The target was TPD1 protein homolog 1-like from Myrtoideae, possibly a single domain of it. Its site consisted of an arginine-rich loop with several nonpolar residues, together with neighbouring strands.

Target sequence: MAVFSHRRLVLHGSSSECTNRDISISQSRDSSSSGIPQFIVQIVNTCAAPRCSPSGIHLHCGWFASARVVNPRRFKRLSYDDCLVNGGEALNPSQIVRFTYSNSFMYPLVFKYAKFC

Starting minibinder, 85 residues: MKLKFYLLIDKEDEDHIAGVVAEKEDGGLTIVLGYKKPKLGKPKTKEEFLKLYEKAEKKKYELVEITKEEKEQLKKQYKLKTFPV

A model of the two together, with the target as the first chain:
């Protein structure tokens, strides 16, 4: 199990398996933009298991829409509340998928599912 | 007519996607989705298209191939102007 110490991220041997907790999704408003708000999204694999890269990563995204085009190889909506990250390609350890979208509000982008190892 | 499609991406800012370019099987490239279509004559190769577009826009770009399905999804999901092939 995990201890509360610096090995703390969890109860697991960090090298045995990656979980949804290891897919970090962060958003912030791009304060340098004017007009329609822009939001910067970063999706990072923080798993310590270097030979285990999750793929087929999907997020809950509601009716995700953007006034500016988002590179579909980075992020695209497949259907209502189903958005695909990285074109379904594996996200390597410490790899960052980054994109910017524009809308009047920030979409709650939340892990949905992925293929772990 | 068989077409190849490409994202037209700012090399210095990969968040800046200017549109979608179509390439005809016999040559010839043109913007088919985007915000504007500068007058570039009739470039026959990706290299010629980029040279002309970069001169007009004063920025460096690259073409990244996408599928027809991805191009259609962009057309449906974004408010882009459609230009004839």
């Amino acid at each position: 199990m995990a201890v509360f110490s610096h090995r703390r991220l969890v109860l697991h041997g960090s090298s045995s398996e990656c979980t949804n907790r290891d897919i970090s999704i962060s958003q912030s408003r791009d304060s340098s933009s004017s007009g329609i708000p822009q939001f910067i999204v970063q999706i990072v694999n923080t798993c310590a298991a270097p030979r285990c890269s999750p793929s087929g990563i999907h997020l809950h995204c509601g009716w995700f829409a953007s006034a500016r085009v988002v590179n579909p190889r980075r992020f695209k909506r497949l259907s209502y509340d189903d958005c695909l990250v990285n074109g379904g390609e594996a996200l390597n350890p410490s790899q960052i998928v980054r994109f910017t979208y524009s809308n009047s509000f920030m979409y709650p982008l939340v892990f949905k599912y992925a293929k772990f190892c | 007519m068989k077409l190849k499609f490409y994202l037209l991406i700012d090399k210095e800012d990969e968040d800046h996607i200017a549109g979608v370019v179509a390439e005809k099987e016999d040559g010839g490239l043109t913007i088919v989705l985007g915000y504007k279509k500068p007058k570039l004559g009739k470039p026959k190769t990706k290299e010629e298209f980029l040279k002309l577009y970069e001169k007009a826009e004063k920025k460096k770009y690259e073409l990244v191939e996408i599928t027809k399905e991805e191009k259609e999804q962009l057309k449906k999901q974004y408010k882009l102007k459609t230009f004839p092939v």

The target loop ran from Phe64 to Arg74, and the strands supplied Lys76, Arg77, Arg98, Phe99 and Thr100. All structures and effects on binding were a model's predictions, plausible perhaps, but not measured. Each variant was compared with the parent sequence, the best design up to that point. Below, residues belong to the binder unless assigned to the target.

Phenylalanine in place of Ile17, with isoleucine in place of Tyr78, was predicted to render the binder far less potent. Both original loop residues had rested against target Val69, and Tyr78 had hydrogen-bonded to the backbone of target Val70. The variant could not be placed reliably, and neither mutation could be blamed alone.

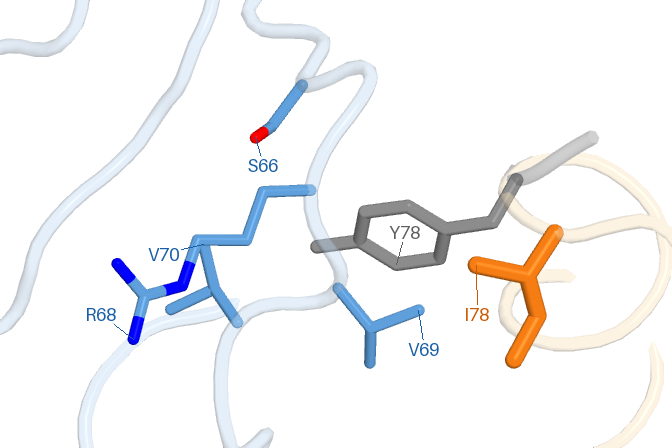
Isoleucine (orange) in place of Tyr78 (gray), with target Ser66, Arg68, Val69 and Val70 (blue). These views use one predicted model apiece and draw its polar contacts as dashes; the text follows the consensus of the predictions, so the two can differ.

With methionine in place of Asp15 and phenylalanine in place of Leu80, modelled association was strongly disfavored. Asp15, in a loop, had formed salt bridges with target Arg74 and Arg98, while Leu80 had touched target Val69. No dependable complex emerged, perhaps partly because uncharged methionine cannot form such bridges.

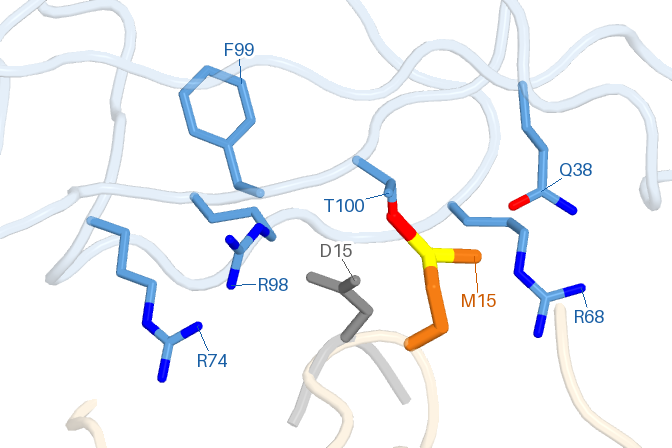
Methionine in place of Asp15, with target Arg68, Arg74, Arg98 and Thr100.

Computed binding strength with aspartate in place of Tyr35 and tyrosine in place of Glu70 seemed far lower. Tyr35 had only grazed the target, but Glu70, on the second helix, had paired with target Arg73 and Lys76. Removing that charge may have mattered, although the new arrangement was too uncertain to interpret.

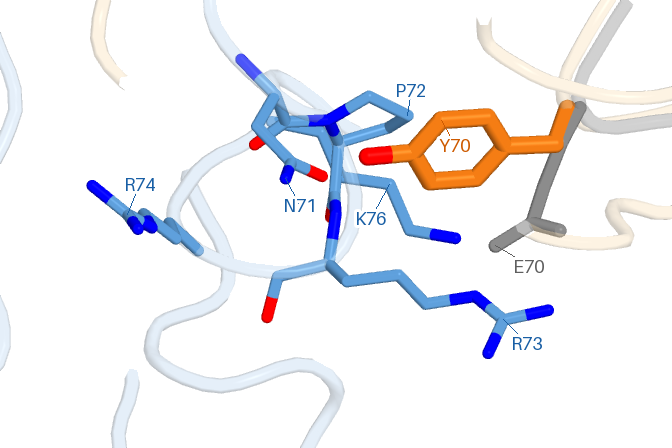
Tyrosine in place of Glu70, overlaid on the parent's pose, with target Pro72, Arg73 and Lys76.

Arginine in place of Asp15, with aspartate in place of Gln73, was expected to make the binder less potent. Arg15 still reached target Phe99 and Thr100 but lost the salt bridges, as suits a charge reversal beside arginines. The shorter Asp73 lost the hydrogen bond from Gln73 to the backbone of target Arg77.

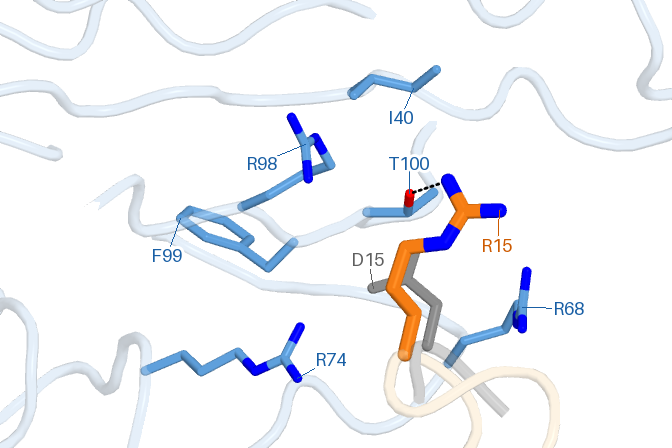
Arginine in place of Asp15, with target Arg74, Arg98, Phe99 and Thr100.

For the binder carrying glutamine in place of Ile17 and aspartate in place of Glu70, predicted association was heavily disfavored. Polar Gln17 gave up the packing of isoleucine against target Val69 and Asn71. Asp70 kept a salt bridge to target Lys76 but lost the one to target Arg73.

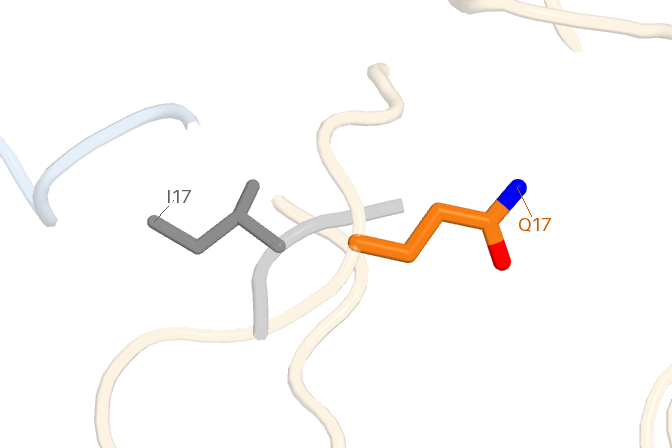
Glutamine in place of Ile17, with the parent overlaid on the new pose.

Modelled binding with glutamate in place of Lys68 and tyrosine in place of Phe83 seemed stronger, and both mutations entered the parent sequence. Neither position, on the second helix and in a loop respectively, held a steady target contact before or after, and small packing changes elsewhere did not clearly explain the gain. A more negative binder may have suited this basic site.

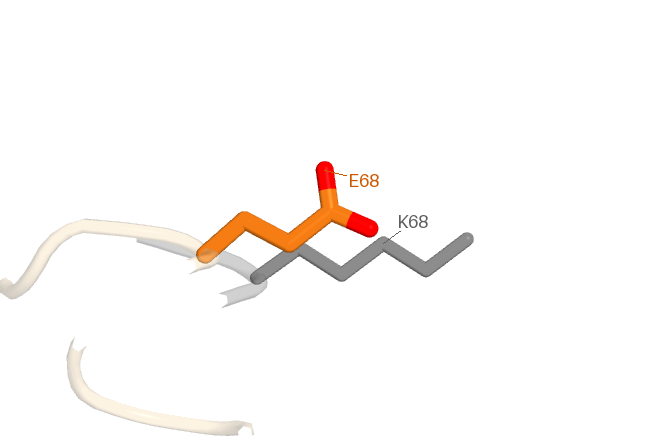
Glutamate in place of Lys68, with no target residue near enough to draw.

Aspartate in place of Glu65, with tryptophan in place of Tyr78, was predicted to leave the binder far less potent than the new parent. Asp65, on a strand, gained a backbone hydrogen bond with target Arg73. The bulkier Trp78 still met target Ser66 and Val69, but lost the packing against target Arg68 and the hydrogen bond to target Val70.

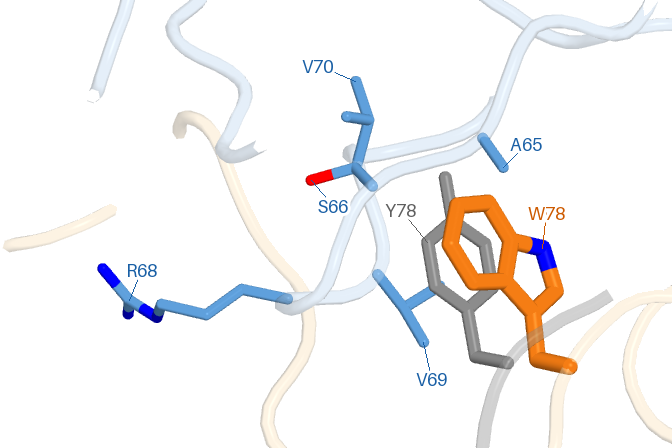
Tryptophan in place of Tyr78, with target Ser66, Arg68, Val69 and Val70.

With glutamate in place of Asp15 and arginine in place of Leu74, computed association was strongly disfavored. The binder shifted, and Glu15 paired with target Arg68 instead of Arg98. On the second helix, Leu74 had lain against target Pro72, whereas its long, charged replacement met target Val69.

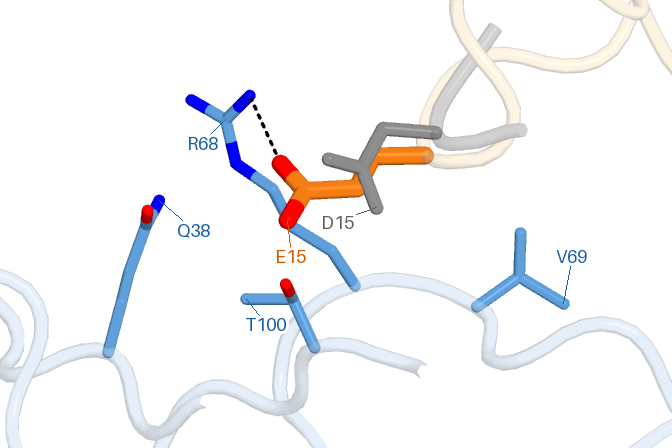
Glutamate in place of Asp15, with the parent overlaid on the new pose beside target Arg68, Val69 and Thr100.

Predicted binding strength with glutamate in place of Asp15 and leucine in place of Ile66 seemed lower. Glu15 hydrogen-bonded to target Thr100 but lacked the salt bridge to target Arg98, suggesting that length mattered as well as charge. Leu66 lost a marginal contact with target Arg73.

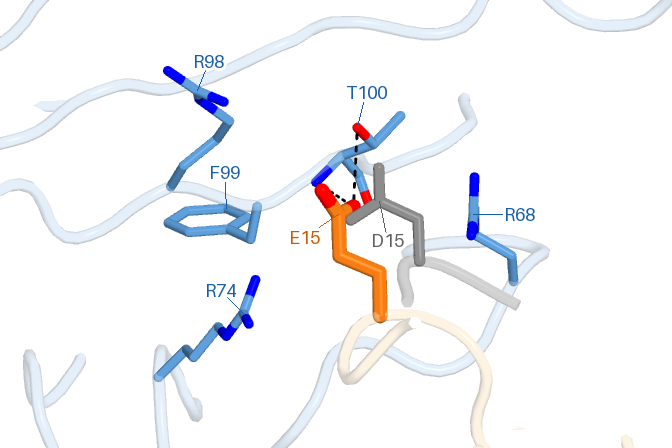
Glutamate in place of Asp15, with target Arg74, Arg98, Phe99 and Thr100.

Proline in place of both Ala18 and Lys79 was expected to render the binder more potent, and the pair joined the parent sequence. Neither original residue had engaged the target steadily, nor did Pro18, but Pro79 settled against target Ala67. Tyr35 also gained hydrogen bonds to the target backbone at Ala67 and Val69. Because proline restricts backbone motion, either mutation may have steadied a binding loop.

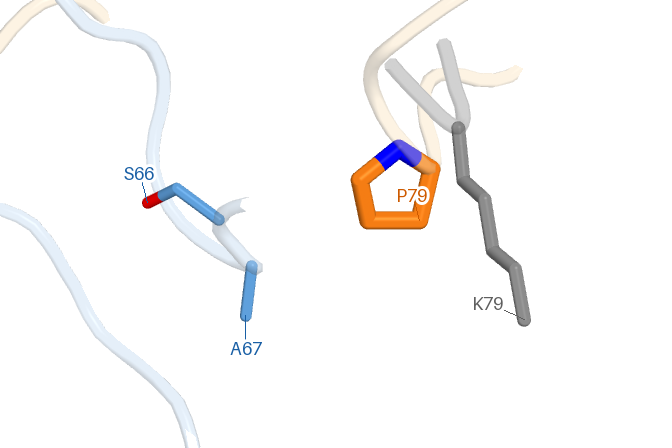
Proline in place of Lys79, with target Ser66 and Ala67.

For the binder carrying methionine in place of Ile66 and asparagine in place of Leu80, modelled association was greatly disfavored. Ile66 had been peripheral, whereas Leu80 had covered target Val69, a nonpolar partner probably ill suited to an amide. Without a trustworthy complex, this explanation remained tentative.

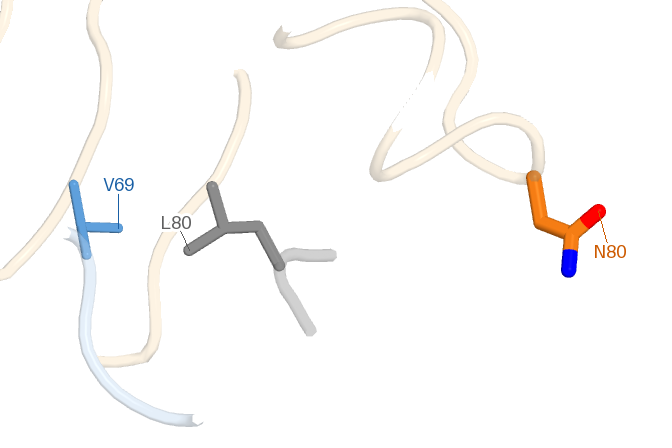
Asparagine in place of Leu80, overlaid on the parent's pose, with target Val69.

Computed binding with glutamate in place of Gln77 and valine in place of Leu80 seemed much weaker. Gln77, on the second helix, had lain against target Arg77 and hydrogen-bonded to its backbone, but Glu77 hardly reached it. The shorter Val80 only brushed target Val69.

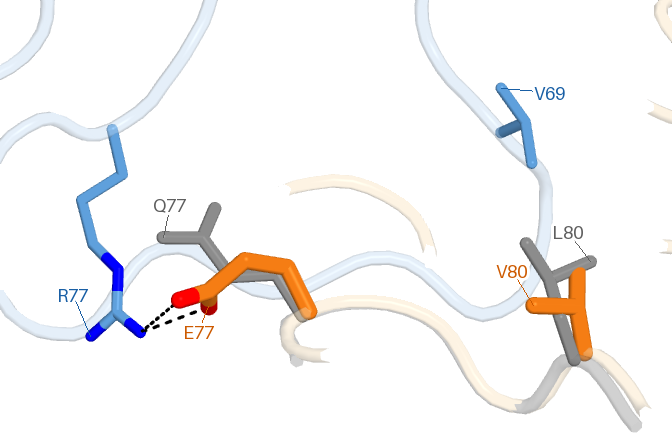
Glutamate in place of Gln77 and valine in place of Leu80, with target Val69 and Arg77.

Aspartate in place of Glu70, with asparagine in place of Tyr78, was predicted to make the binder far less potent. Asp70 paired with target Lys76 instead of Arg73. Asn78 hydrogen-bonded to the target backbone at Ser66 and Arg68, but of the ring's broad packing it kept only that against target Val69.

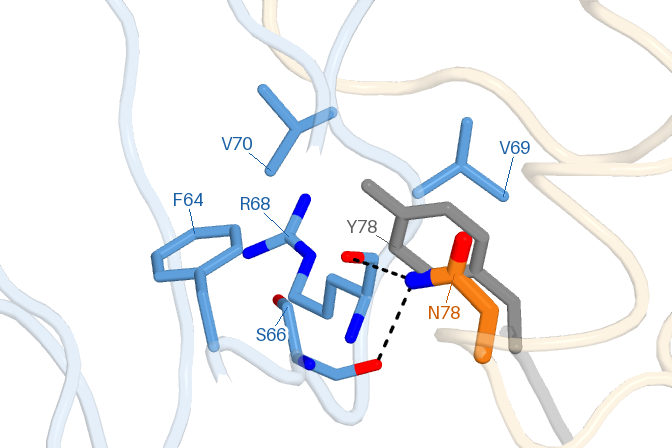
Asparagine in place of Tyr78, with target Ser66, Arg68, Val69 and Val70.

With aspartate in place of Glu65 and phenylalanine in place of Tyr78, predicted association was strongly disfavored. Asp65 preserved the backbone hydrogen bond with target Arg73, and Phe78 preserved the ring's packing, but the hydrogen bond to target Val70 disappeared. This pointed to the tyrosine hydroxyl, although a cost from Asp65 could not be excluded.

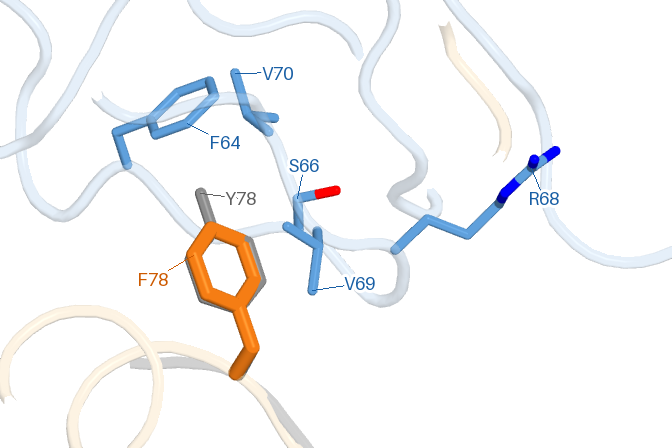
Phenylalanine in place of Tyr78, with target Ser66, Arg68, Val69 and Val70.

Modelled binding strength with leucine in place of Ile9 and serine in place of Asp15 seemed lower. Position 9, on the first strand, remained at the fringe of target Asn71. Small, neutral Ser15 lost the salt bridges to target Arg74 and Arg98, the likelier source of the decline.

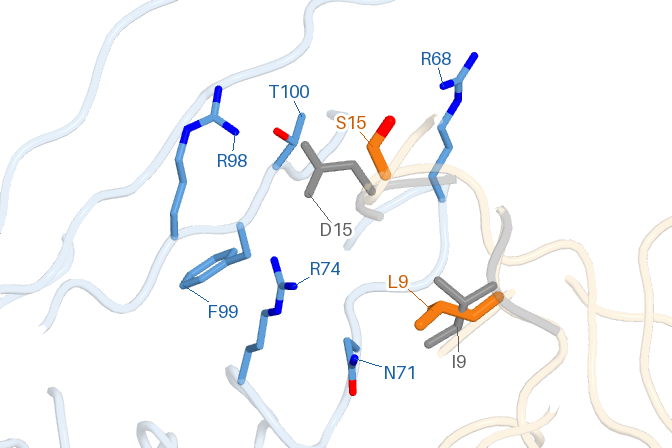
Serine in place of Asp15 and leucine in place of Ile9, with target Asn71, Arg74 and Arg98.

Alanine in place of Lys46, with glutamate in place of Gln77, was expected to leave the binder much less potent. Position 46, on the first helix, made no lasting target contact either way. Glu77 again lost the hydrogen bond to the backbone of target Arg77, possibly because a carboxylate, unlike an amide, cannot donate one.

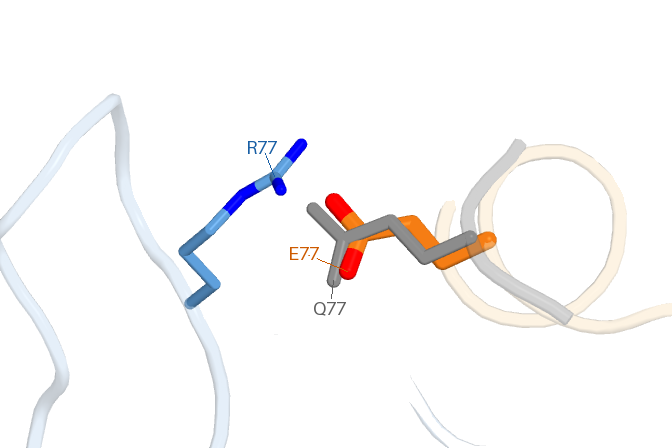
Glutamate in place of Gln77, with target Arg77.

For the binder carrying leucine in place of Glu14 and serine in place of Tyr78, computed association was heavily disfavored. Leucine could not reproduce the salt bridge from the loop residue Glu14 to target Arg74. Ser78 merely skimmed the target loop that tyrosine had covered and hydrogen-bonded.

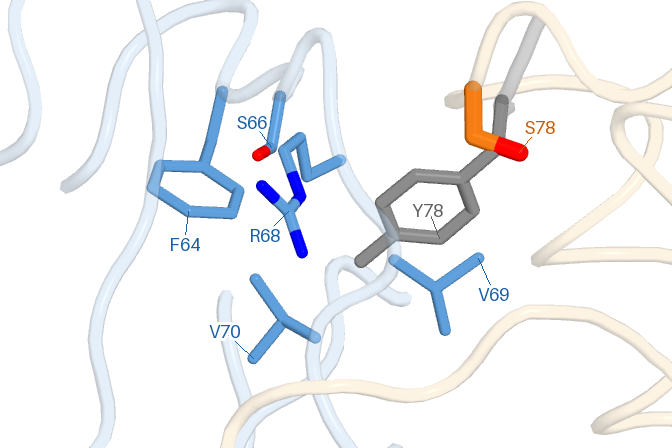
Serine in place of Tyr78, with target Ser66, Arg68, Val69 and Val70.

Predicted binding with threonine in place of Asp15 and valine in place of Leu74 seemed far weaker. Thr15 kept no steady contact, forfeiting the salt bridges, while position 74 touched the target only lightly before and after. The binder shifted, and Tyr35 lost its hydrogen bonds to the target backbone.

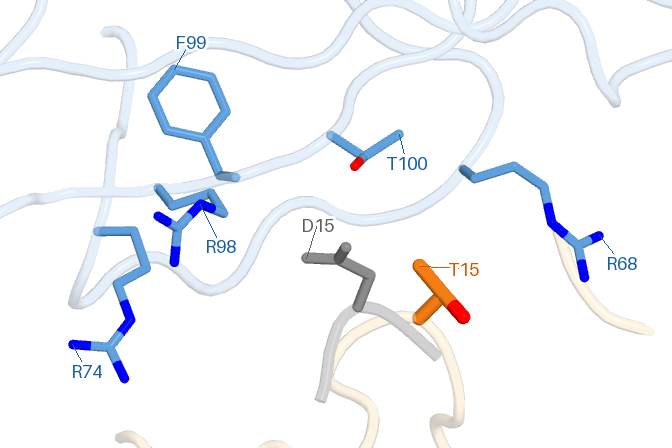
Threonine in place of Asp15, with target Arg68, Arg74, Arg98 and Thr100.

The best design overall carried proline in place of Ala18 and Lys79, glutamate in place of Lys68 and tyrosine in place of Phe83. It was predicted to bind far better than the starting design, through a confidently modelled interface.

Final sequence: MKLKFYLLIDKEDEDHIPGVVAEKEDGGLTIVLGYKKPKLGKPKTKEEFLKLYEKAEKKKYELVEITEEEKEQLKKQYPLKTYPV

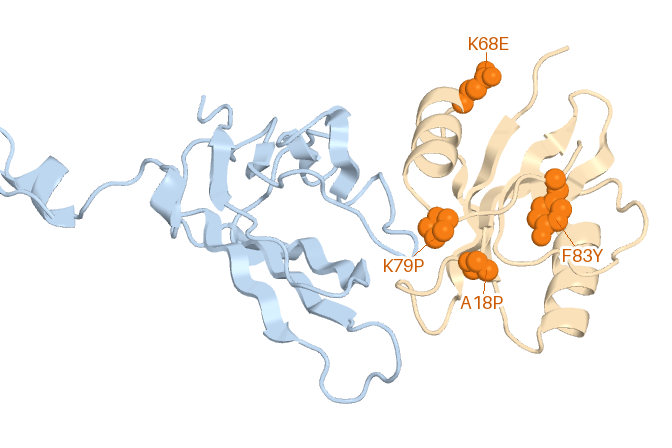
The final complex, with the target pale blue, the binder pale orange and the mutated side chains as orange spheres.

Although paired mutations left individual contributions uncertain, the predictions favored acids of suitable length facing the target's arginines: Asp15 for target Arg74 and Arg98, Glu14 for target Arg74, and Glu70 for target Arg73. They also favored nonpolar Ile17 and Leu80 against target Val69, and hydrogen bonds to the target backbone from Tyr35, Gln77 and Tyr78, the last apparently needing both ring and hydroxyl. Variants that replaced Asp15 or Tyr78, shortened Glu70, charged position 77 or made position 17 or 80 polar all fared worse, even when the change looked conservative. The predicted gains came with those contacts preserved, alongside prolines in adjacent loop positions and substitutions outside the direct interface.